# Substitutions in a nanobody against a DUF2493 domain-containing protein

The target is a DUF2493 domain-containing protein from Actinomycetes.

Target sequence: MTTPRVLVTGSRTWTDTTVIRDALAKIWQWRPDTVLVTGACPRGADRLAEECWTHWGGQIEQWLADWDRHGRAAGFRRNEHMVAAGADYCLAFIHDNSRGATHCAQAAQRAGIHTVIHRNCHSSTTKD

Starting nanobody, numbered sequentially along the chain: EVQLVESGGGLVQAGGSLRLSCVASGITISNAILAWYRQPPGNERDWVATINGERTFYADSVKGRFTVSRDNAKNTLYLQMNSLEPEDTATYYCWDIKNDIWGQGTLVTVSS

Folding the sequences together gives this model.
């Protein structure tokens, strides 16, 4: 395997950066040359993961949803295309029952991609 | 306009081999992310294999038997299918994932 591909999917409402950083740190220790594949959402798990990976100097591959062409289905279609493009692992960060993140994680599992699901069971509160 | 045309399907005995071709126009196949899917009679399309740059990925059911490859000079994607089983009977499609373009399919029938 010349260059690993790790797919990140997750809720737009995910805020716990520690969970994401810890999961990505394991990938970094294994292969820092890994391409992190994201749906390029401007908030939530995608944004937090991209910020972390970029901070370490990692390479990102973004899959943009075409909201103008596909409307509400654009995220689901982008997720299907992203999974079909192939990956070695999937890291999912699911807040509550996010439909998009759950859909992507399930698609990855059906494709035989090793998938680790992180769930947020409680609201996170940042302490001053 | 992007077009994908599959060929090479046919009737083959179990244990046999076939090579499917998917000729592309309107794209440069070396830059594309391409997949093979198959649709068994009366069923939904199932993923078979993907080629993405130097990386190839395979469904568990075909690993070790099928090989995806491309010939950049002919702008053609291939699926080499060995040790064919009756369960491999399906219409096979190639898919350009980025452009969301499918070919029309080529039928493979594997008999015992």
């Amino acid at each position: 395997m010349t260059t690993p591909r790790v797919l990140v999917t997750g809720s737009r409402t995910w805020t716990d950066t520690t969970v994401i950083r810890d999961a990505l740190a394991k990938i970094w220790q294994w292969r820092p040359d890994t391409v992190l594949v994201t749906g390029a959402c401007p908030r939530g798990a995608d944004r937090l993961a991209e910020e972390c990976w970029t901070h370490w100097g990692g390479q990102i591959e973004q899959w943009l949803a075409d909201w103008d062409r596909h409307g509400r289905a654009a995220g689901f279609r982008r997720n299907e295309h992203m999974v079909a493009a192939g990956a070695d692992y999937c890291l999912a960060f699911i807040h509550d029952n996010s439909r998009g993140a759950t859909h992507c994680a399930q698609a990855a599992q059906r494709a035989g991609i090793h998938t680790v699901i992180h769930r947020n069971c409680h609201s996170s509160t940042t302490k001053d | 306009e992007v077009q994908l045309v599959e060929s090479g399907g046919g009737l083959v005995q179990a244990g046999g081999s076939l090579r499917l071709s998917c000729v592309a126009s309107g794209i440069t196949i070396s830059n594309a992310i391409l997949a093979w899917y198959r649709q068994p009679p009366g069923n939904e399309r199932d993923w078979v294999a993907t080629i993405n740059g130097e990386r190839t990925f395979y469904a568990d059911s075909v690993k070790g038997r099928f090989t995806v490859s491309r010939d950049n000079a002919k702008n053609t994607l291939y699926l080499q299918m060995n040790s064919l089983e009756p369960e491999d009977t399906a219409t096979y499609y190639c898919w350009d994932i980025k452009n969301d373009i499918w070919g029309q399919g080529t039928l493979v029938t594997v008999s015992s």

The structures, like every effect reported here, are computed rather than measured: each effect rests on how a structure prediction model scored the interface.

## Round 1: I33L

I33 sits in CDR1 of the nanobody. In the starting design its greasy side chain rested against two target residues, W63 on a strand and A85 in a helix. The substitution put leucine there, an equally hydrophobic residue with its branch in a different place.

I33L was predicted to be severely damaging, so the starting design remained the running best. The model gave no trustworthy placement for the variant, leaving no new contacts to read. With size and polarity so similar, the old contacts do not explain so large a drop.

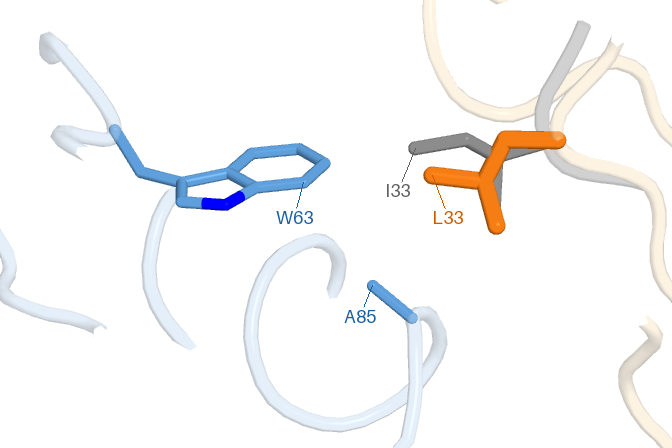
Close-up of I33L with target residues W63 and A85; the old side chain is gray, the new one orange and the target's residues blue. Here and below, any dashes link polar atoms that lie close in one sampled model; the text counts only contacts that most of the models share.

## Round 2: T50G

T50, in CDR2, did two jobs in the running best: its side chain hydrogen-bonded to the backbone of the target's A84, and it lay against A85. Glycine, the replacement, has no side chain beyond a hydrogen.

The change was predicted to be highly damaging and was not kept. The variant's pose was too uncertain to interpret. A likely reason is that glycine can supply neither the side-chain hydrogen bond nor the contact surface.

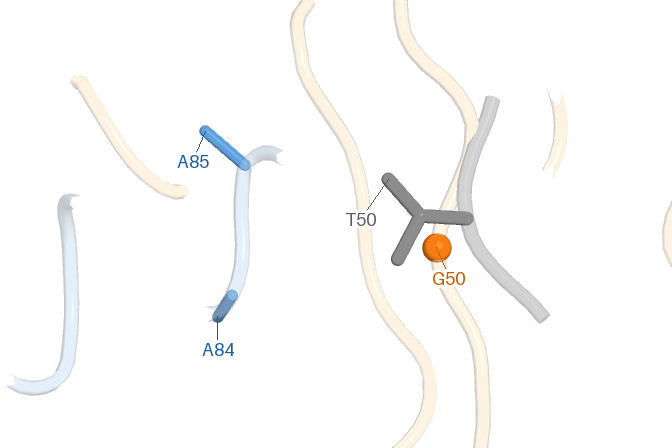
Close-up of T50G with target residues A84 and A85.

## Round 3: D100N

D100 belongs to CDR3. In the running best it formed a salt bridge with the target's R77 and touched H81. Asparagine is nearly the same size as aspartate and still polar, but carries no charge.

Here too the prediction was severely damaging, and D100 stayed. The model did not settle on a reliable interface. Since the main difference is the lost negative charge, the missing salt bridge to R77 probably mattered.

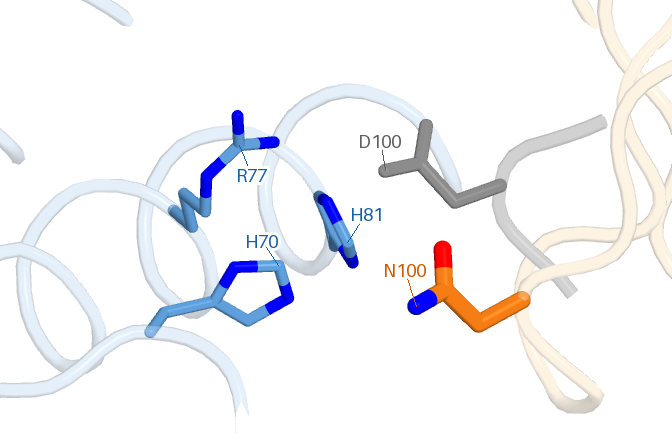
Close-up of D100N with target residues H70, R77 and H81.

## Round 4: I33K + K98R

Two substitutions came together. I33 in CDR1 touched the target's W63 and A85; lysine replaced it. K98 in CDR3 also lay against W63; arginine replaced it, keeping the positive charge.

The pair was predicted to be advantageous, and both substitutions were carried forward in a new running best. K33 kept the contact with W63 but not the one with A85, which the nanobody's I97 now touched instead. R98 stayed against W63 and added a side-chain hydrogen bond to the backbone of Q62. Positive side chains may suit this patch because the target's acidic E61 is close by, but the pair cannot show which substitution helped, or whether both did.

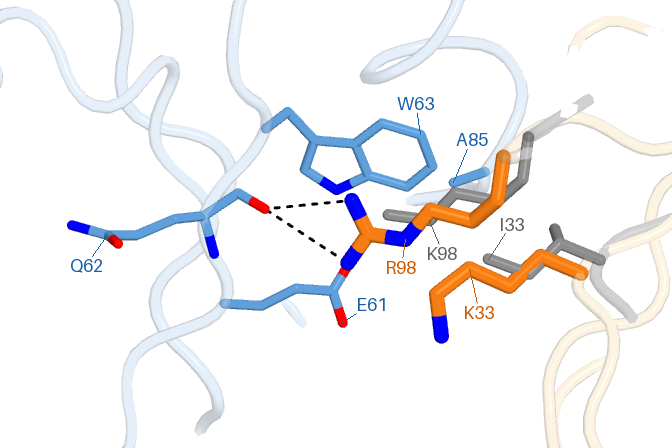
Close-up of I33K + K98R with target residues E61, Q62, W63 and A85.

## Round 5: N52R

N52, in CDR2, used its side chain to hydrogen-bond to the backbone of the target's A85. The substitution brought in arginine, much longer and positively charged.

This was predicted to be severely damaging, and N52 was retained. No dependable pose emerged. Arginine can form hydrogen bonds too, so the likelier problem is its bulk or charge in a place that held a small, neutral side chain.

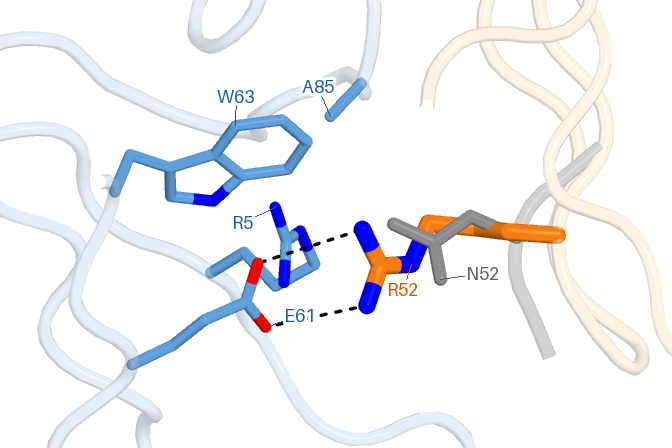
Close-up of N52R with target residues R5, E61, W63 and A85.

## Round 6: D100Q

In the new running best, D100 had a richer set of contacts than at the start: salt bridges with the target's R69 and R77, a hydrogen bond to H70, a backbone hydrogen bond to R69, and contact with R69 and H81. Glutamine is longer than aspartate, polar and uncharged.

Model confidence in the interface collapsed, and the substitution was predicted to be strongly damaging; the running best stood. Like asparagine in round 3, glutamine lacks the negative charge needed to pair with arginine, which is the probable reason.

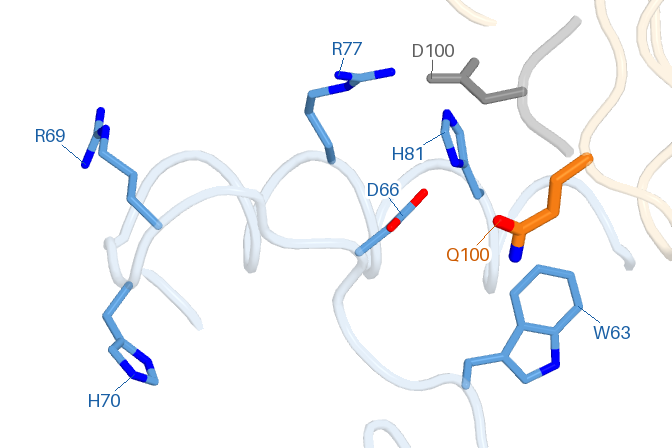
Close-up of D100Q with target residues W63, D66, R69, H70, R77 and H81.

## Round 7: N99F

N99, next door in CDR3, met the target through its own backbone, which hydrogen-bonded to R69. Phenylalanine replaced the small polar side chain with a large aromatic one.

N99F was predicted to be damaging, a plain loss but a smaller one than in the failed rounds before it, and N99 was kept. F99 came only marginally close to R69, and the backbone hydrogen bond was gone. The side chain had not made that bond, so perhaps the added bulk shifted the loop.

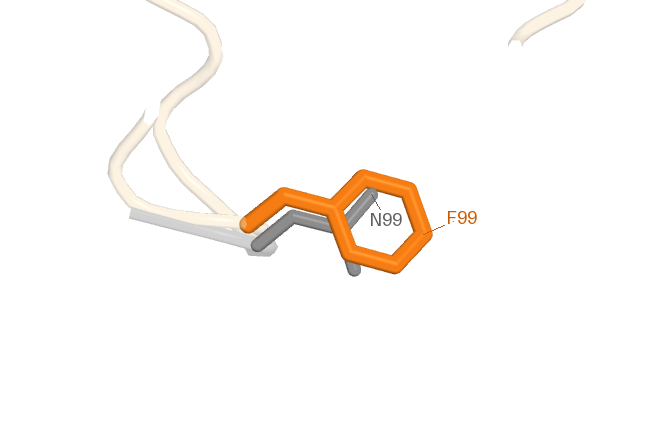
Close-up of N99F, with no target residue close enough to be drawn.

## Round 8: F57L

F57, in CDR2, covered G86 and A87 in a loop of the target. Leucine is also hydrophobic, but smaller and not aromatic.

The loss of the ring was predicted to be severely damaging, and F57 stayed in the running best. The variant's interface could not be modelled with confidence. Leucine's smaller, non-aromatic surface may cover the loop less well.

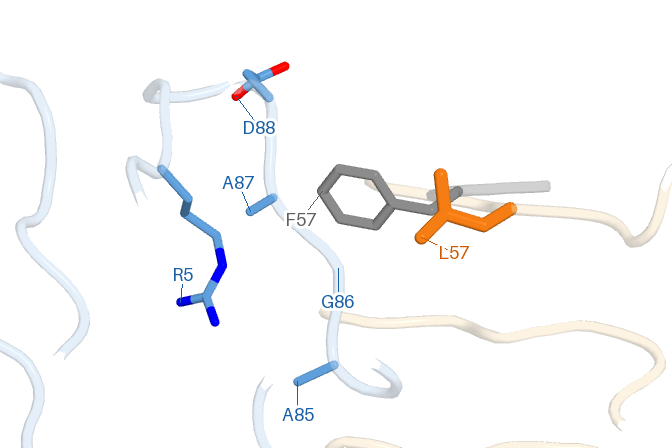
Close-up of F57L with target residues R5, A85, G86, A87 and D88.

## Round 9: N52E

Round 9 returned to N52 and its side-chain hydrogen bond to the backbone of the target's A85. This time the replacement was glutamate, longer than asparagine and negatively charged.

Again the effect was predicted to be highly damaging, and N52 remained. The pose was unreliable. Arginine and glutamate carry opposite charges yet both fared badly, which hints that extra length, or charge of either sign, is unwelcome here.

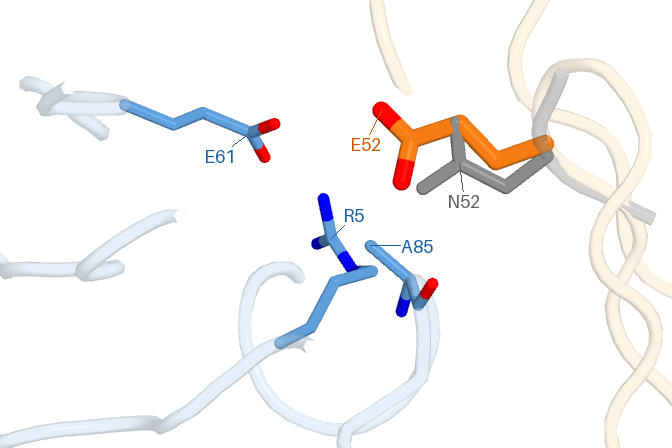
Close-up of N52E, laid onto the earlier design's pose, with target residues R5, E61 and A85.

## Round 10: D100S

D100 still held its salt bridges with the target's R69 and R77, its hydrogen bonds to H70 and R69, and its contact with H81. Serine is smaller, polar and neutral.

The model predicted a severely damaging effect, and D100 was kept. It offered no firm placement from which to read contacts. Serine, like asparagine and glutamine, cannot replace the negative charge facing those arginines.

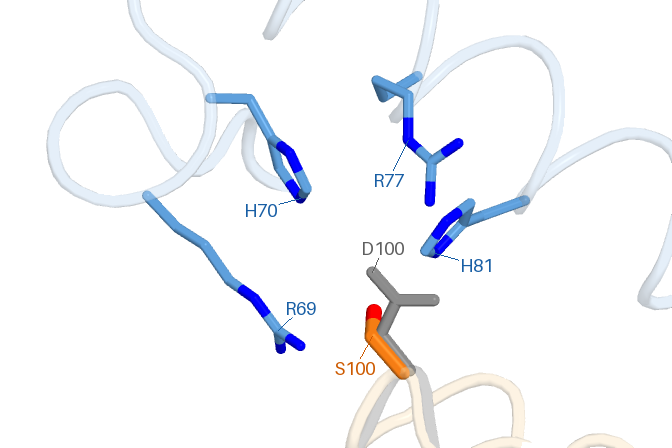
Close-up of D100S, laid onto the earlier design's pose, with target residues R69, H70, R77 and H81.

## Round 11: K33N

K33, carried forward from round 4, lay against the target's W63. Asparagine is shorter and uncharged.

The substitution was predicted to be severely damaging, so K33 stayed. This time there were contacts to compare: N33 still touched W63, and the nanobody's R98 gained a salt bridge with E61. Those contacts alone do not account for the drop, though losing a positive charge near acidic E61 may have contributed.

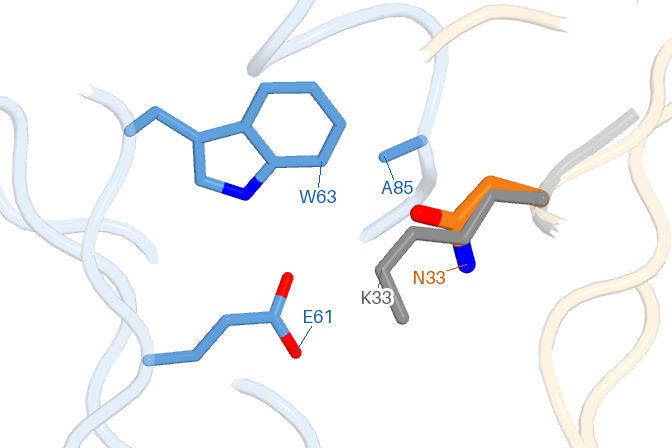
Close-up of K33N with target residues E61, W63 and A85.

## Round 12: F57N + R98N

This round changed two loops at once. F57 in CDR2 covered the target's G86 and A87, while R98 in CDR3 touched W63 and hydrogen-bonded through its side chain to the backbone of Q62. Both became asparagine.

Together they were predicted to be highly damaging, and neither was kept. No credible interface was left to examine. The pair removed an aromatic ring and a positive charge, but the blame cannot be divided between them.

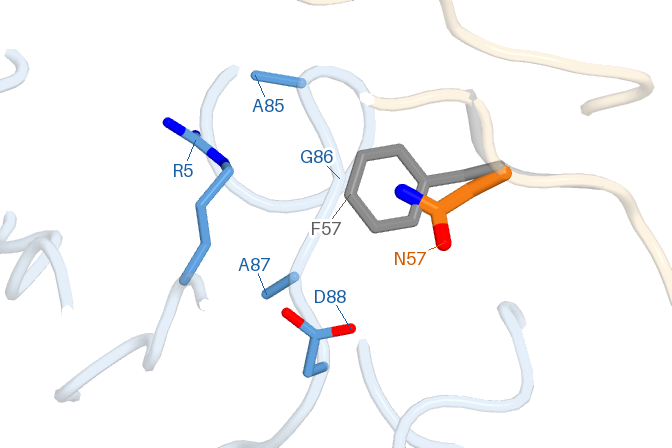
Close-up of F57N, from the pair F57N + R98N, laid onto the earlier design's pose, with target residues R5, A85, G86, A87 and D88.

## Round 13: N52G

At N52, whose side chain bonded to the backbone of the target's A85, glycine now took the place of asparagine.

Removing the side chain was predicted to be severely damaging; the running best was unchanged. The model could not place the variant securely. Glycine has no side chain to make the hydrogen bond, the simplest explanation for the loss.

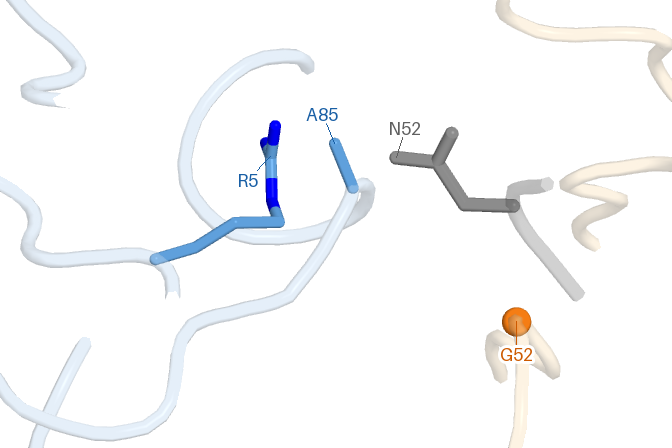
Close-up of N52G with target residues R5 and A85.

## Round 14: D100E

D100's contacts were as before: salt bridges with the target's R69 and R77, hydrogen bonds to H70 and R69, and contact with H81. Glutamate keeps the negative charge and adds one carbon of length.

D100E was predicted to be advantageous and was carried forward. E100 touched R69, H70 and H81 and kept the hydrogen bond to H70, but the modelled salt bridges and the backbone bond to R69 were absent. Elsewhere in CDR3, W95 lost its contact with A84, and I97 its backbone hydrogen bond to H81. The contact list therefore does not explain the gain; retained negative charge near two arginines is at least consistent with it.

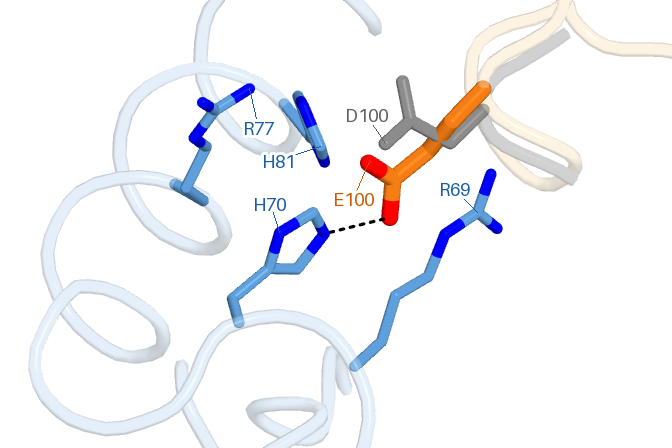
Close-up of D100E with target residues R69, H70, R77 and H81.

## Round 15: F57L

The substitution from round 8 was tried again, now alongside E100. F57 still covered the target's G86 and A87.

Leucine was once more predicted to be severely damaging, and F57 stayed. The pose was again too doubtful to read. The same result in two backgrounds strengthens the inference that the aromatic ring matters.

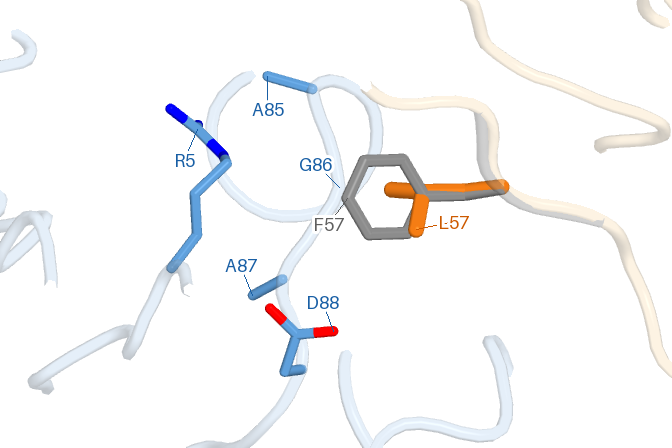
Close-up of F57L, laid onto the earlier design's pose, with target residues R5, A85, G86, A87 and D88.

## Round 16: R55Q

R55, in CDR2, formed a salt bridge with the target's D88, hydrogen-bonded through its side chain to the backbone of T3, and touched T2. Glutamine is polar but shorter and neutral.

The swap was predicted to be highly damaging, and R55 was retained. No clear binding arrangement was produced. Glutamine cannot form a salt bridge with D88, a probable cause.

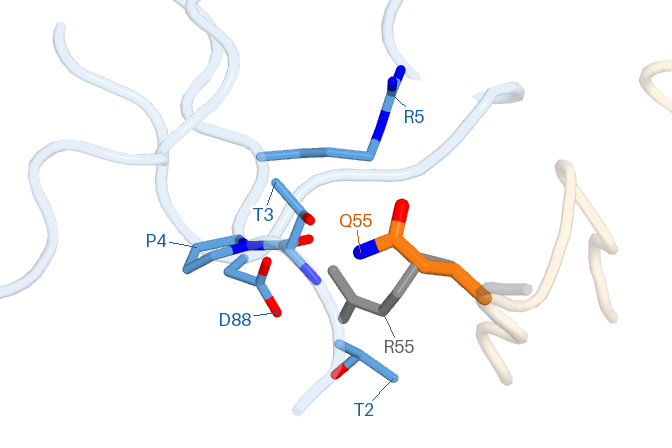
Close-up of R55Q, laid onto the earlier design's pose, with target residues T2, T3, P4, R5 and D88.

## Round 17: W95F

W95, in CDR3, lay against the target's H81. Phenylalanine is a smaller aromatic residue.

W95F was predicted to be advantageous and entered the running best. F95 touched H81 just as W95 had, so the contacts do not explain the improvement; they show only that a smaller ring can keep this one.

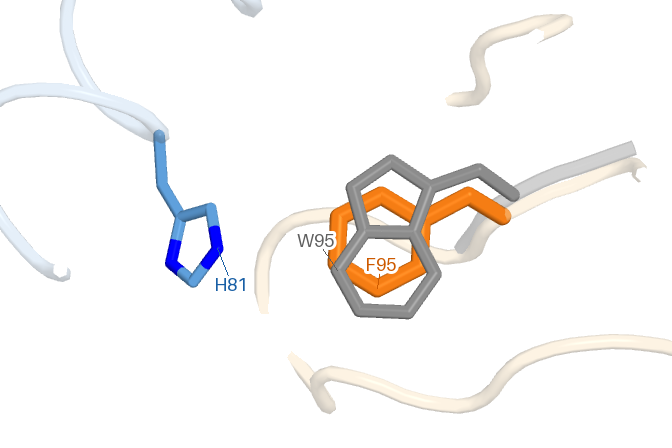
Close-up of W95F with target residue H81.

## The final design

The design from round 17 was the overall best, predicted to be far better than the start. It carries I33K, K98R, D100E and W95F.

Final nanobody sequence: EVQLVESGGGLVQAGGSLRLSCVASGITISNAKLAWYRQPPGNERDWVATINGERTFYADSVKGRFTVSRDNAKNTLYLQMNSLEPEDTATYYCFDIRNEIWGQGTLVTVSS

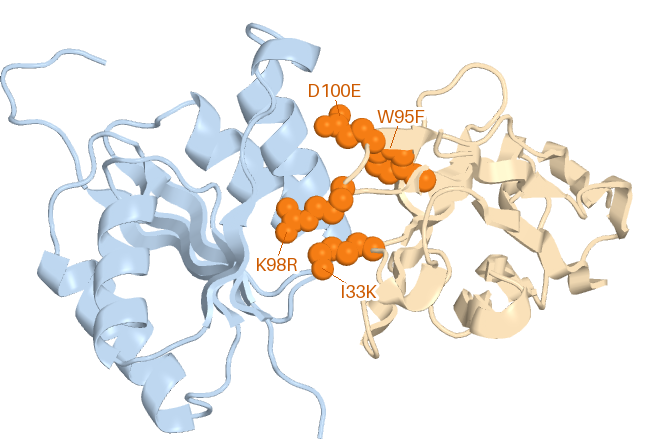
The whole final complex, with the target pale blue, the nanobody pale orange and the side chains that differ from the start shown as orange spheres.

## What this target wants from a binder

In CDR2, the predictions favor leaving the chemistry alone. Position 50 needs a side chain that can hydrogen-bond to the backbone of A84; glycine failed. Position 52 favors small, neutral asparagine, bonded to the backbone of A85, over arginine, glutamate or glycine. Position 55 favors positive arginine facing D88, and position 57 an aromatic ring over G86 and A87.

In CDR3, position 100 favors a negative charge near R69 and R77. Aspartate served, glutamate was predicted to be better, and all three neutral replacements failed. Position 95 accepts an aromatic ring against H81, with phenylalanine preferred to tryptophan. At position 99, a bulky aromatic is best avoided.

Around W63 and E61 the lesson is less certain. Lysine at 33 and arginine at 98 were predicted to help as a pair, and the final model shows K33 in a salt bridge with E61. Asparagine at 33 was poor, but the separate value of arginine at 98 was never isolated.

Overall, the predictions favor charges matched to the target's own, compact polar side chains against the backbone of A84 and A85, and aromatic rings at 57 and 95. They disfavor neutralizing 55 or 100 and stripping side chains from 50 or 52.